# Binding a bacterial GIY-YIG domain: helical face and C-terminal loop

A phenylalanine in the target's C-terminal loop was the landmark of this site, lying beside a largely hydrophobic helical face. The target was a bacterial GIY-YIG domain-containing protein, and the binder was a three-helix miniprotein of 68 residues.

Target sequence: MIETFRLYIEALHPAYERLVASTPFKYAELAEQVVPARGIYLLTEGGQHLYVGRSDSIRQRLRSHCAVSSTHHKAAFAFRLAREACGVPKASYRPEGSRADLMTQEKFRSAFEAQKARLREMDIRVVEEVDPNRQALLEMYVSIALGTPYNDFANH

Starting binder: MSKDTLKSAEKLVELAMKAEEPEAKEFYVSIMRLAFERKPQLAPNWEKMSDDEIIKRFKEVVEEKKKQ

Predicted starting complex, target first:
């Protein structure tokens, strides 16, 4: 167990180190950045790592999260942050509190727009990983190692 | 939980359940054990659980999150 555990950590750890050590950029700088198509991206705010994601089109995924024009379907992280800000953090199986219902509310729409603006000010880091299985493994590894609260499937 | 994170967790379960080589299975399970080490409330006896028990419990947690 200990030997196997160390081998698994060593297989994923170099990519994690490259991600964390990379120079961060802001969404406004995205056009000037060399960004891999496939891999892992990490969002950091005020020194706290909040969210890691994976994509086969990282540039497009970052636009989906951050662009002013992004709908609640594309800007899922901002939508989740808006739910938290408005005190409705849990999804609803009923029409009341559904994604569509929340977007009918002016207060919630304003919170959603504010959260997209908040994301545009976060630090972005990226690392390339082209294999979909290794992408999934690396996302899980990074989220657990950094304790990113918005990837934690345990308790929030 | 983000859709990407949930999908990645489902992939991890799939890889662990389909693993034919013992070393590959141990690798996937070690990631699950790291998750329980960080959040012991999800599996309080995780250190004493077998690899199959770890996979089963991790899958249960993923399914619970899909319903939230």
């Amino acid at each position: 167990m200990i030997e196997t555990f160390r081998l698994y950590i060593e297989a994923l750890h170099p990519a994690y180190e490259r991600l964390v050590a990379s120079t961060p950029f802001k969404y406004a700088e995205l056009a000037e950045q060399v960004v891999p198509a496939r891999g892992i991206y990490l969002l950091t705010e005020g020194g706290q790592h909040l969210y890691v994601g994976r994509s086969d089109s990282i540039r497009q995924r970052l636009r989906s999260h951050c662009a002013v024009s992004s709908t609640h379907h594309k800007a899922a992280f901002a939508f989740r942050l808006a739910r938290e800000a408005c005190g409705v953090p849990k999804a609803s199986y009923r029409p009341e509190g559904s994604r569509a219902d929340l977007m009918t509310q002016e207060k919630f729409r304003s919170a959603f727009e504010a959260q997209k603006a908040r994301l545009r000010e976060m630090d972005i880091r990226v690392v390339e990983e082209v294999d979909p299985n290794r992408q999934a493994l690396l996302e899980m590894y990074v989220s657990i190692a950094l304790g990113t609260p918005y990837n934690d499937f345990a308790n929030h | 939980m983000s859709k990407d994170t949930l999908k990645s967790a489902e992939k991890l379960v799939e890889l662990a359940m389909k693993a034919e080589e013992p070393e590959a299975k141990e690798f996937y399970v070690s990631i699950m054990r790291l998750a329980f080490e960080r959040k012991p409330q999800l599996a309080p006896n995780w250190e004493k659980m077998s690899d199959d028990e770890i996979i089963k419990r991790f899958k249960e947690v993923v399914e619970e999150k899909k319903k939230q």

All structures were models, and computation, not experiment, decided whether a change strengthened binding, weakened it or left it alone. Each step mutated the best design so far, called the parent, and was compared with it. Mutations always refer to the binder.

## The first two binder helices

Step 1 combined K25M and L34P in helix 2, and the pair was predicted to be tolerated. Neither lysine nor methionine at position 25 engaged the target consistently, while proline kept the leucine's contact with target Ile144. Proline usually strains a helix, and binder Ala35 did lose its own contact with Ile144, but no net cost emerged. The parent was retained.

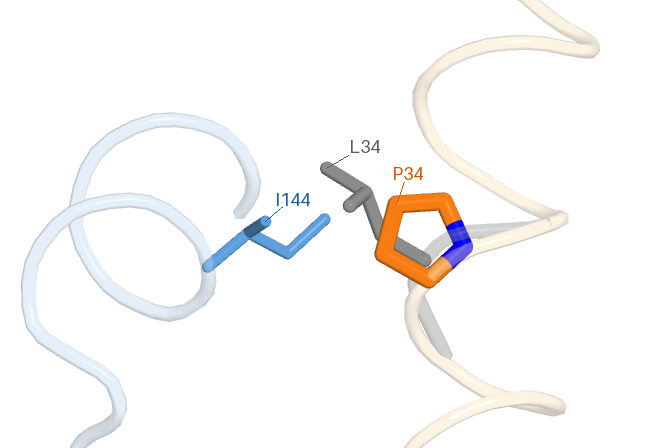
L34P near target Ile144, with the old binder laid onto the new pose; in close-ups the old side chain is gray, the new one orange and target residues blue. Here and below, any dashes link polar atoms that lie close in one sampled model; only those that persist from model to model count as bonds in the text.

Step 2 made L15A in helix 1 and R33Q in helix 2, leaving predicted affinity about the same and the parent in place. Alanine only grazed target Leu137, which the leucine had packed against, and position 33 made no stable contact in either form. Binder Leu12 now met Leu137, perhaps compensating for the shorter side chain.

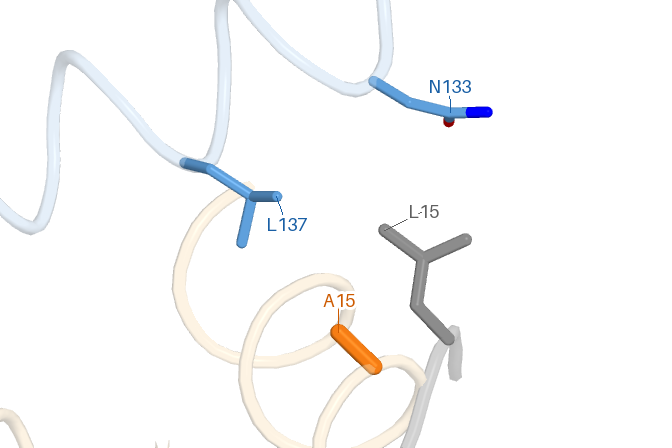
L15A with target Asn133 and Leu137.

T5S, in helix 1, was computed to be neutral in step 3 and was not kept. Serine preserved the side-chain hydrogen bonds to target Glu139 and Asn151, but lost the packing against Asn151 and a backbone hydrogen bond to Glu139. The hydroxyl, shared by both residues, seemed more important than threonine's methyl group.

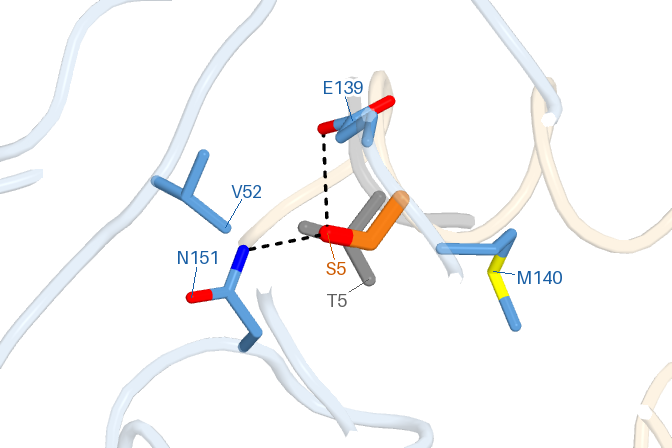
T5S with target Val52, Glu139, Met140 and Asn151.

Step 4 introduced R33Y in helix 2, and predicted affinity decreased. The arginine had no lasting contact to lose, and the variant could not be placed reliably on the target, so contacts offered no explanation. It was discarded.

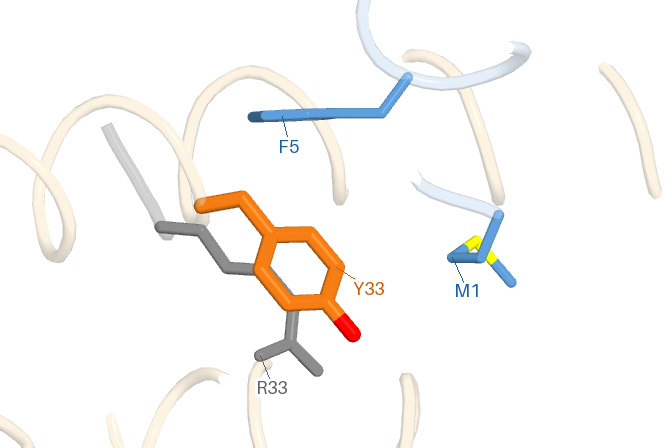
R33Y with target Met1 and Phe5.

K25E and F27Y, both in helix 2, were together predicted to be damaging in step 5 and were dropped. In the parent, binder Lys25 had no regular partner and binder Phe27 rested against target Leu12. The variant's binding mode was uncertain, and neither the charge reversal nor the added hydroxyl could be blamed individually.

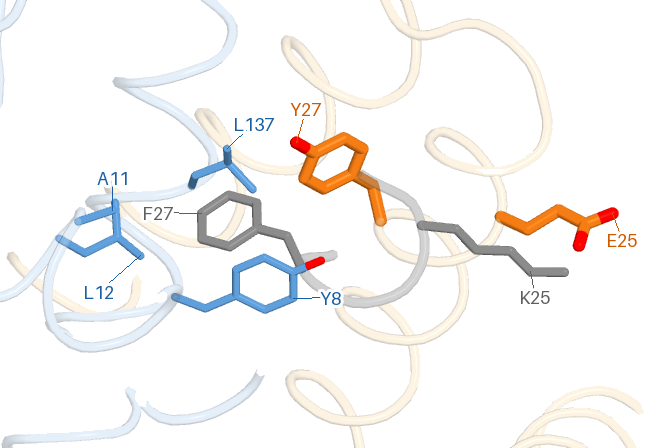
F27Y and K25E with target Tyr8, Ala11, Leu12 and Leu137, the variant laid onto the earlier design's pose.

Step 6 made F27V alone, and predicted affinity increased greatly. Valine gave up the phenylalanine's contact with target Leu12 and formed no steady replacement, so direct contacts did not explain the gain. The smaller side chain may have let helix 2 settle differently against the target. This design became the parent.

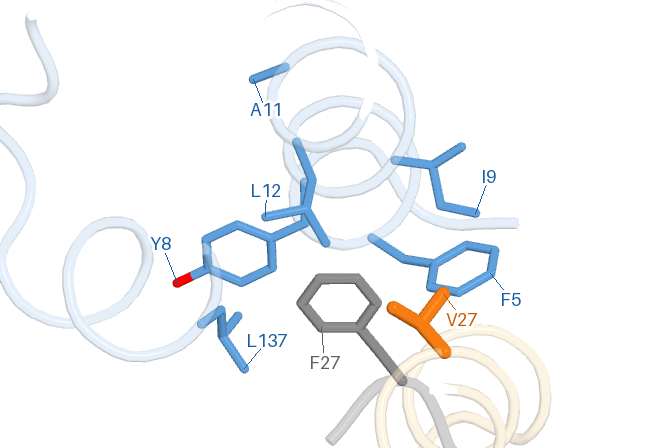
F27V with target Phe5, Tyr8, Leu12 and Leu137.

## Helix 1 and the edges of the site

Step 7 paired D4E in helix 1 with R38K in helix 2, a combination predicted to be advantageous. Glutamate kept the aspartate's salt bridge to target Arg61 and, one methylene longer, added hydrogen bonds to target Tyr41 and Tyr51. Lysine lost the arginine's hydrogen bond to the backbone of target Ala145, but still packed there and also reached target Ile144. Both mutations were carried forward, although their contributions could not be separated.

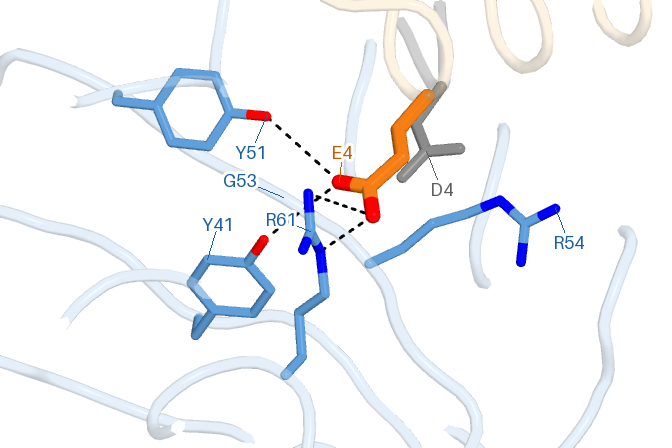
D4E with target Tyr41, Tyr51, Arg54 and Arg61.

L12W, in helix 1, was computed to be strongly unfavorable in step 8 and was rejected. The leucine had lightly touched target Leu137 and Met140, whereas the tryptophan variant had no dependable placement. Light contact evidently need not mean spare room: the indole was probably too large for this part of the face.

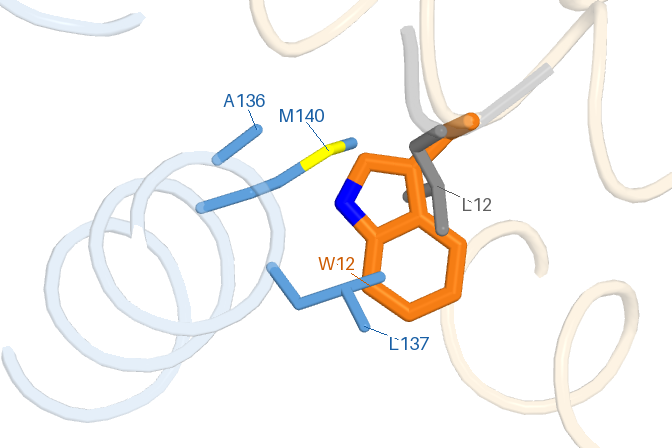
L12W with target Ala136, Leu137 and Met140.

In step 9, S2L in the N-terminal loop and K11Y in helix 1 sharply decreased predicted affinity, so the parent stood. Leucine packed against target Tyr51 and Ala76 but could not make the serine's hydrogen bond to Tyr51. Tyrosine kept the lysine's contact with target Ala136 and added packing and a hydrogen bond to target Asn133, which binder Leu15 no longer touched. Either mutation could have been responsible, and new contacts were clearly no guarantee of improvement.

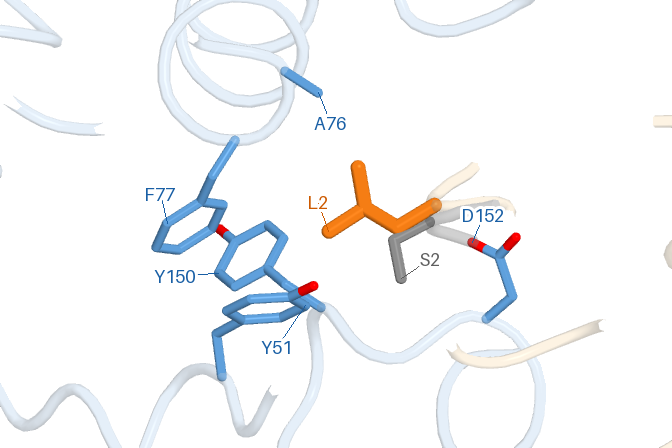
S2L with target Tyr51, Ala76 and Phe77.

## Around target Phe153

Step 10 placed V61R in helix 3, and predicted affinity increased. Valine had simply packed against target Phe153. Arginine retained that packing and added hydrogen bonds to the backbone of target Phe153 and Asn155. Its long aliphatic stem and guanidinium tip plausibly suited a loop offering both an aromatic ring and backbone carbonyls. The variant became the parent.

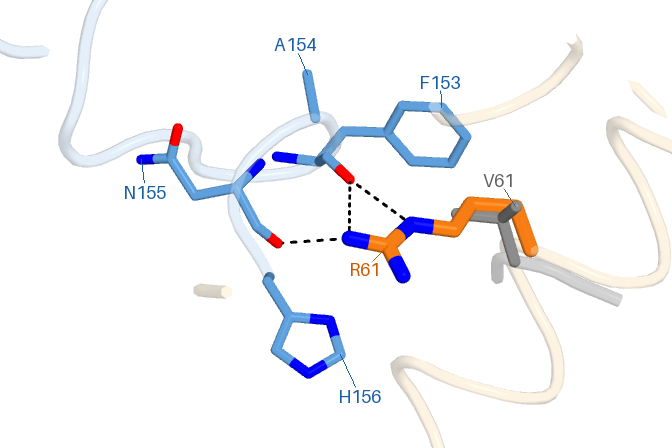
V61R with target Phe153, Ala154, Asn155 and His156.

Step 11 combined A9R in helix 1 with A35R in helix 2 and was predicted to be severely damaging. The alanines had lain against target Met140 and Ile144, respectively, and with arginines no convincing complex was obtained. Long, charged side chains probably fitted poorly into these close hydrophobic contacts, though either alone might have caused the loss. Neither was kept.

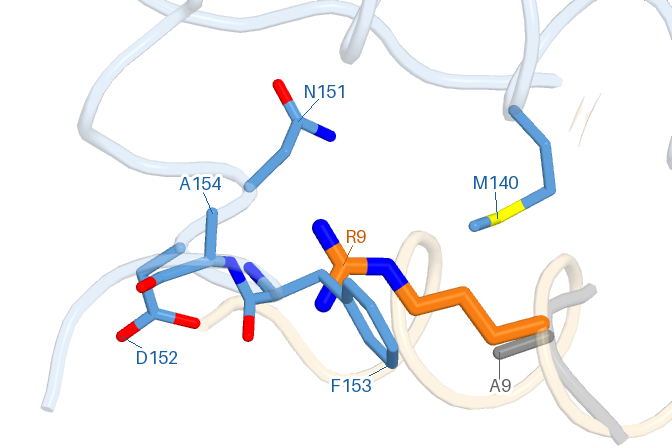
A9R with target Met140, Asn151 and Phe153, the variant laid onto the earlier design's pose.

## Helix 2 and its adjoining loop

V27Y in helix 2 and I55V in helix 3 were predicted to be tolerated in step 12, without displacing the parent. The valine at position 27 had only brushed target Tyr8 and Leu12, while tyrosine packed against target Ile9. Position 55 had no stable target contact either way. An aromatic ring could therefore be accommodated at 27 in this background, which cautioned against reading step 6 as a simple size rule.

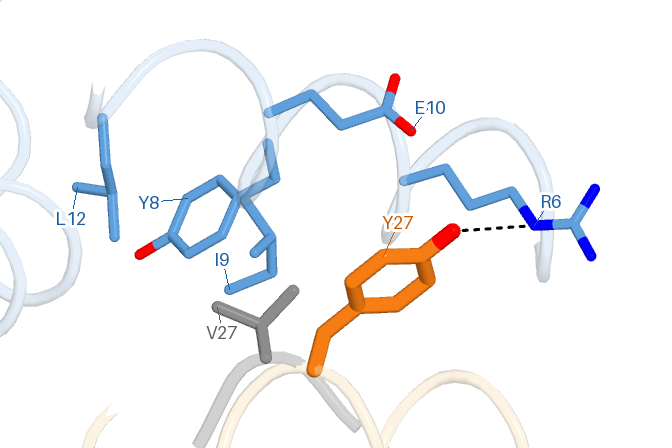
V27Y with target Tyr8, Ile9 and Leu12.

Step 13, E26W in helix 2, was computed to be unfavorable and was set aside. Glutamate had packed against target Thr4, but tryptophan found no steady partner, and binder Ile31 lost touch with target Leu12. The large ring apparently added hydrophobic surface that the target did not use.

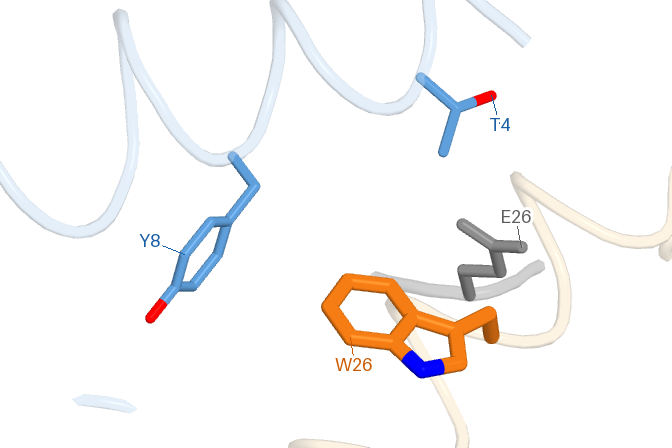
E26W with target Thr4 and Tyr8.

Predicted affinity decreased steeply in step 14, with K11T in helix 1 and I31W in helix 2. Binder Lys11 had contacted target Ala136, and binder Ile31 had nestled among target Leu12, Leu137, Met140 and Tyr141. The variant, which was discarded, lacked a trustworthy binding mode. Crowding of that hydrophobic cluster by tryptophan was a plausible cause, but an effect of the threonine could not be excluded.

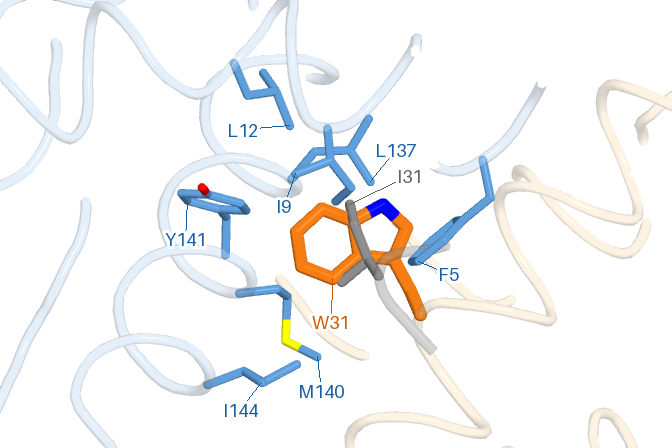
I31W with target Leu12, Leu137, Met140 and Tyr141.

A35G, in helix 2, was predicted to be highly damaging in step 15 and was not adopted. Alanine had packed against target Ile144, which glycine scarcely reached, and binder Glu26 and Ile31 lost contacts with target Thr4 and Leu12, respectively. Removing the methyl group probably cost both close packing and helix stability.

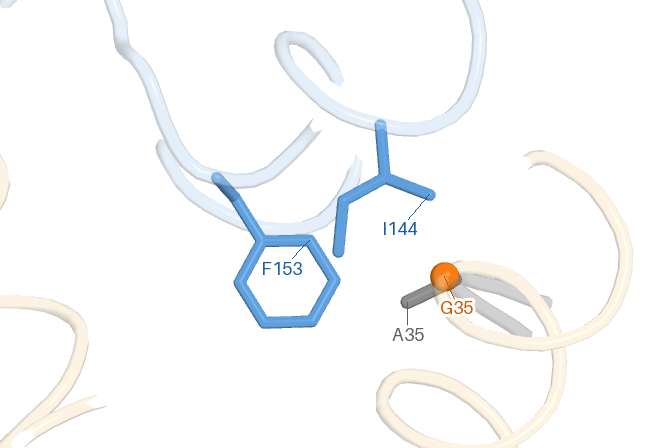
A35G with target Ile144 and Phe153.

Step 16 made K39V in the loop after helix 2, which was computed to be favorable and was kept. Both side chains packed against target Ala154. The lysine's salt bridge to target Asp152, seen in the starting design, was already absent in the parent, so a compact nonpolar residue may have served this contact better. Other shifts, including a new contact between binder Lys65 and Asp152, left the cause uncertain.

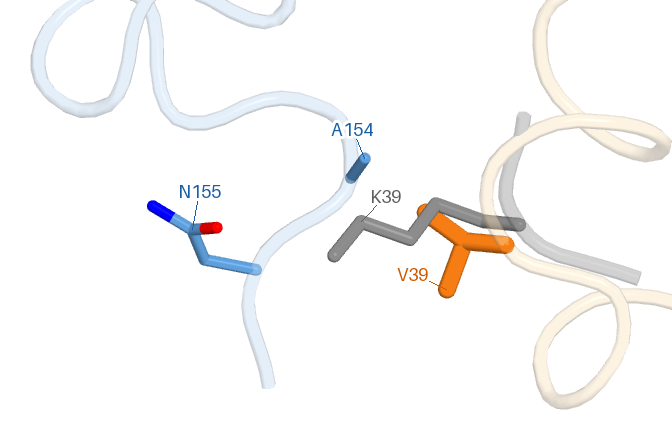
K39V with target Ala154 and Asn155.

## What the target wants from a binder

The best design carried D4E, F27V, R38K, K39V and V61R. Its interface was modelled with confidence, and its predicted binding was far better than that of the starting design.

Final binder: MSKETLKSAEKLVELAMKAEEPEAKEVYVSIMRLAFEKVPQLAPNWEKMSDDEIIKRFKERVEEKKKQ

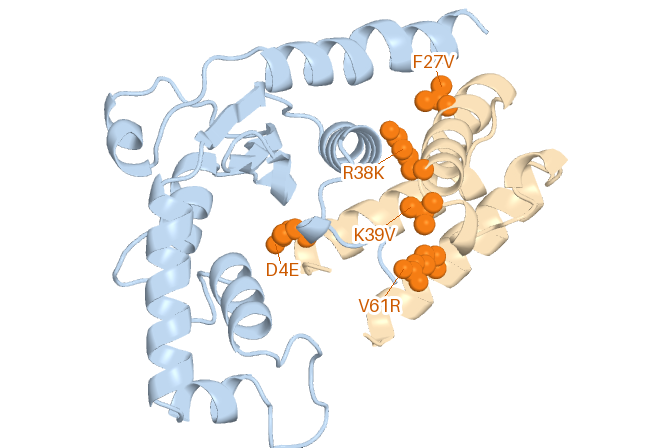
The final complex, with the target pale blue, the binder pale orange and side chains that differ from the start as orange spheres.

On the hydrophobic face formed by target Leu137, Met140, Tyr141 and Ile144, the predictions favored compact nonpolar side chains: binder Ala9, Leu12, Ile31 and Ala35. Valine was preferred to phenylalanine at binder position 27, although tyrosine was later tolerated in a paired change. Positions 15 and 34 appeared more forgiving.

At the polar edge, the models retained hydroxyl groups at binder positions 2, 5 and 8, hydrogen bonding to target Tyr51, Arg54, Glu139 and Asn151. Glu4 and Lys38 were favored only as a pair, and Glu4's contacts did not persist in the final model. At the target's C-terminal loop, the predictions favored arginine at binder position 61, packing against Phe153 while bonding to the backbone, and valine at 39, beside Ala154.

The predictions argued against tryptophan at binder positions 12 and 26, tyrosine at 33 and glycine at 35. With less certainty, because they came in pairs, they also disfavored arginine at 9 or 35, tryptophan at 31, and replacing Ser2 or Lys11.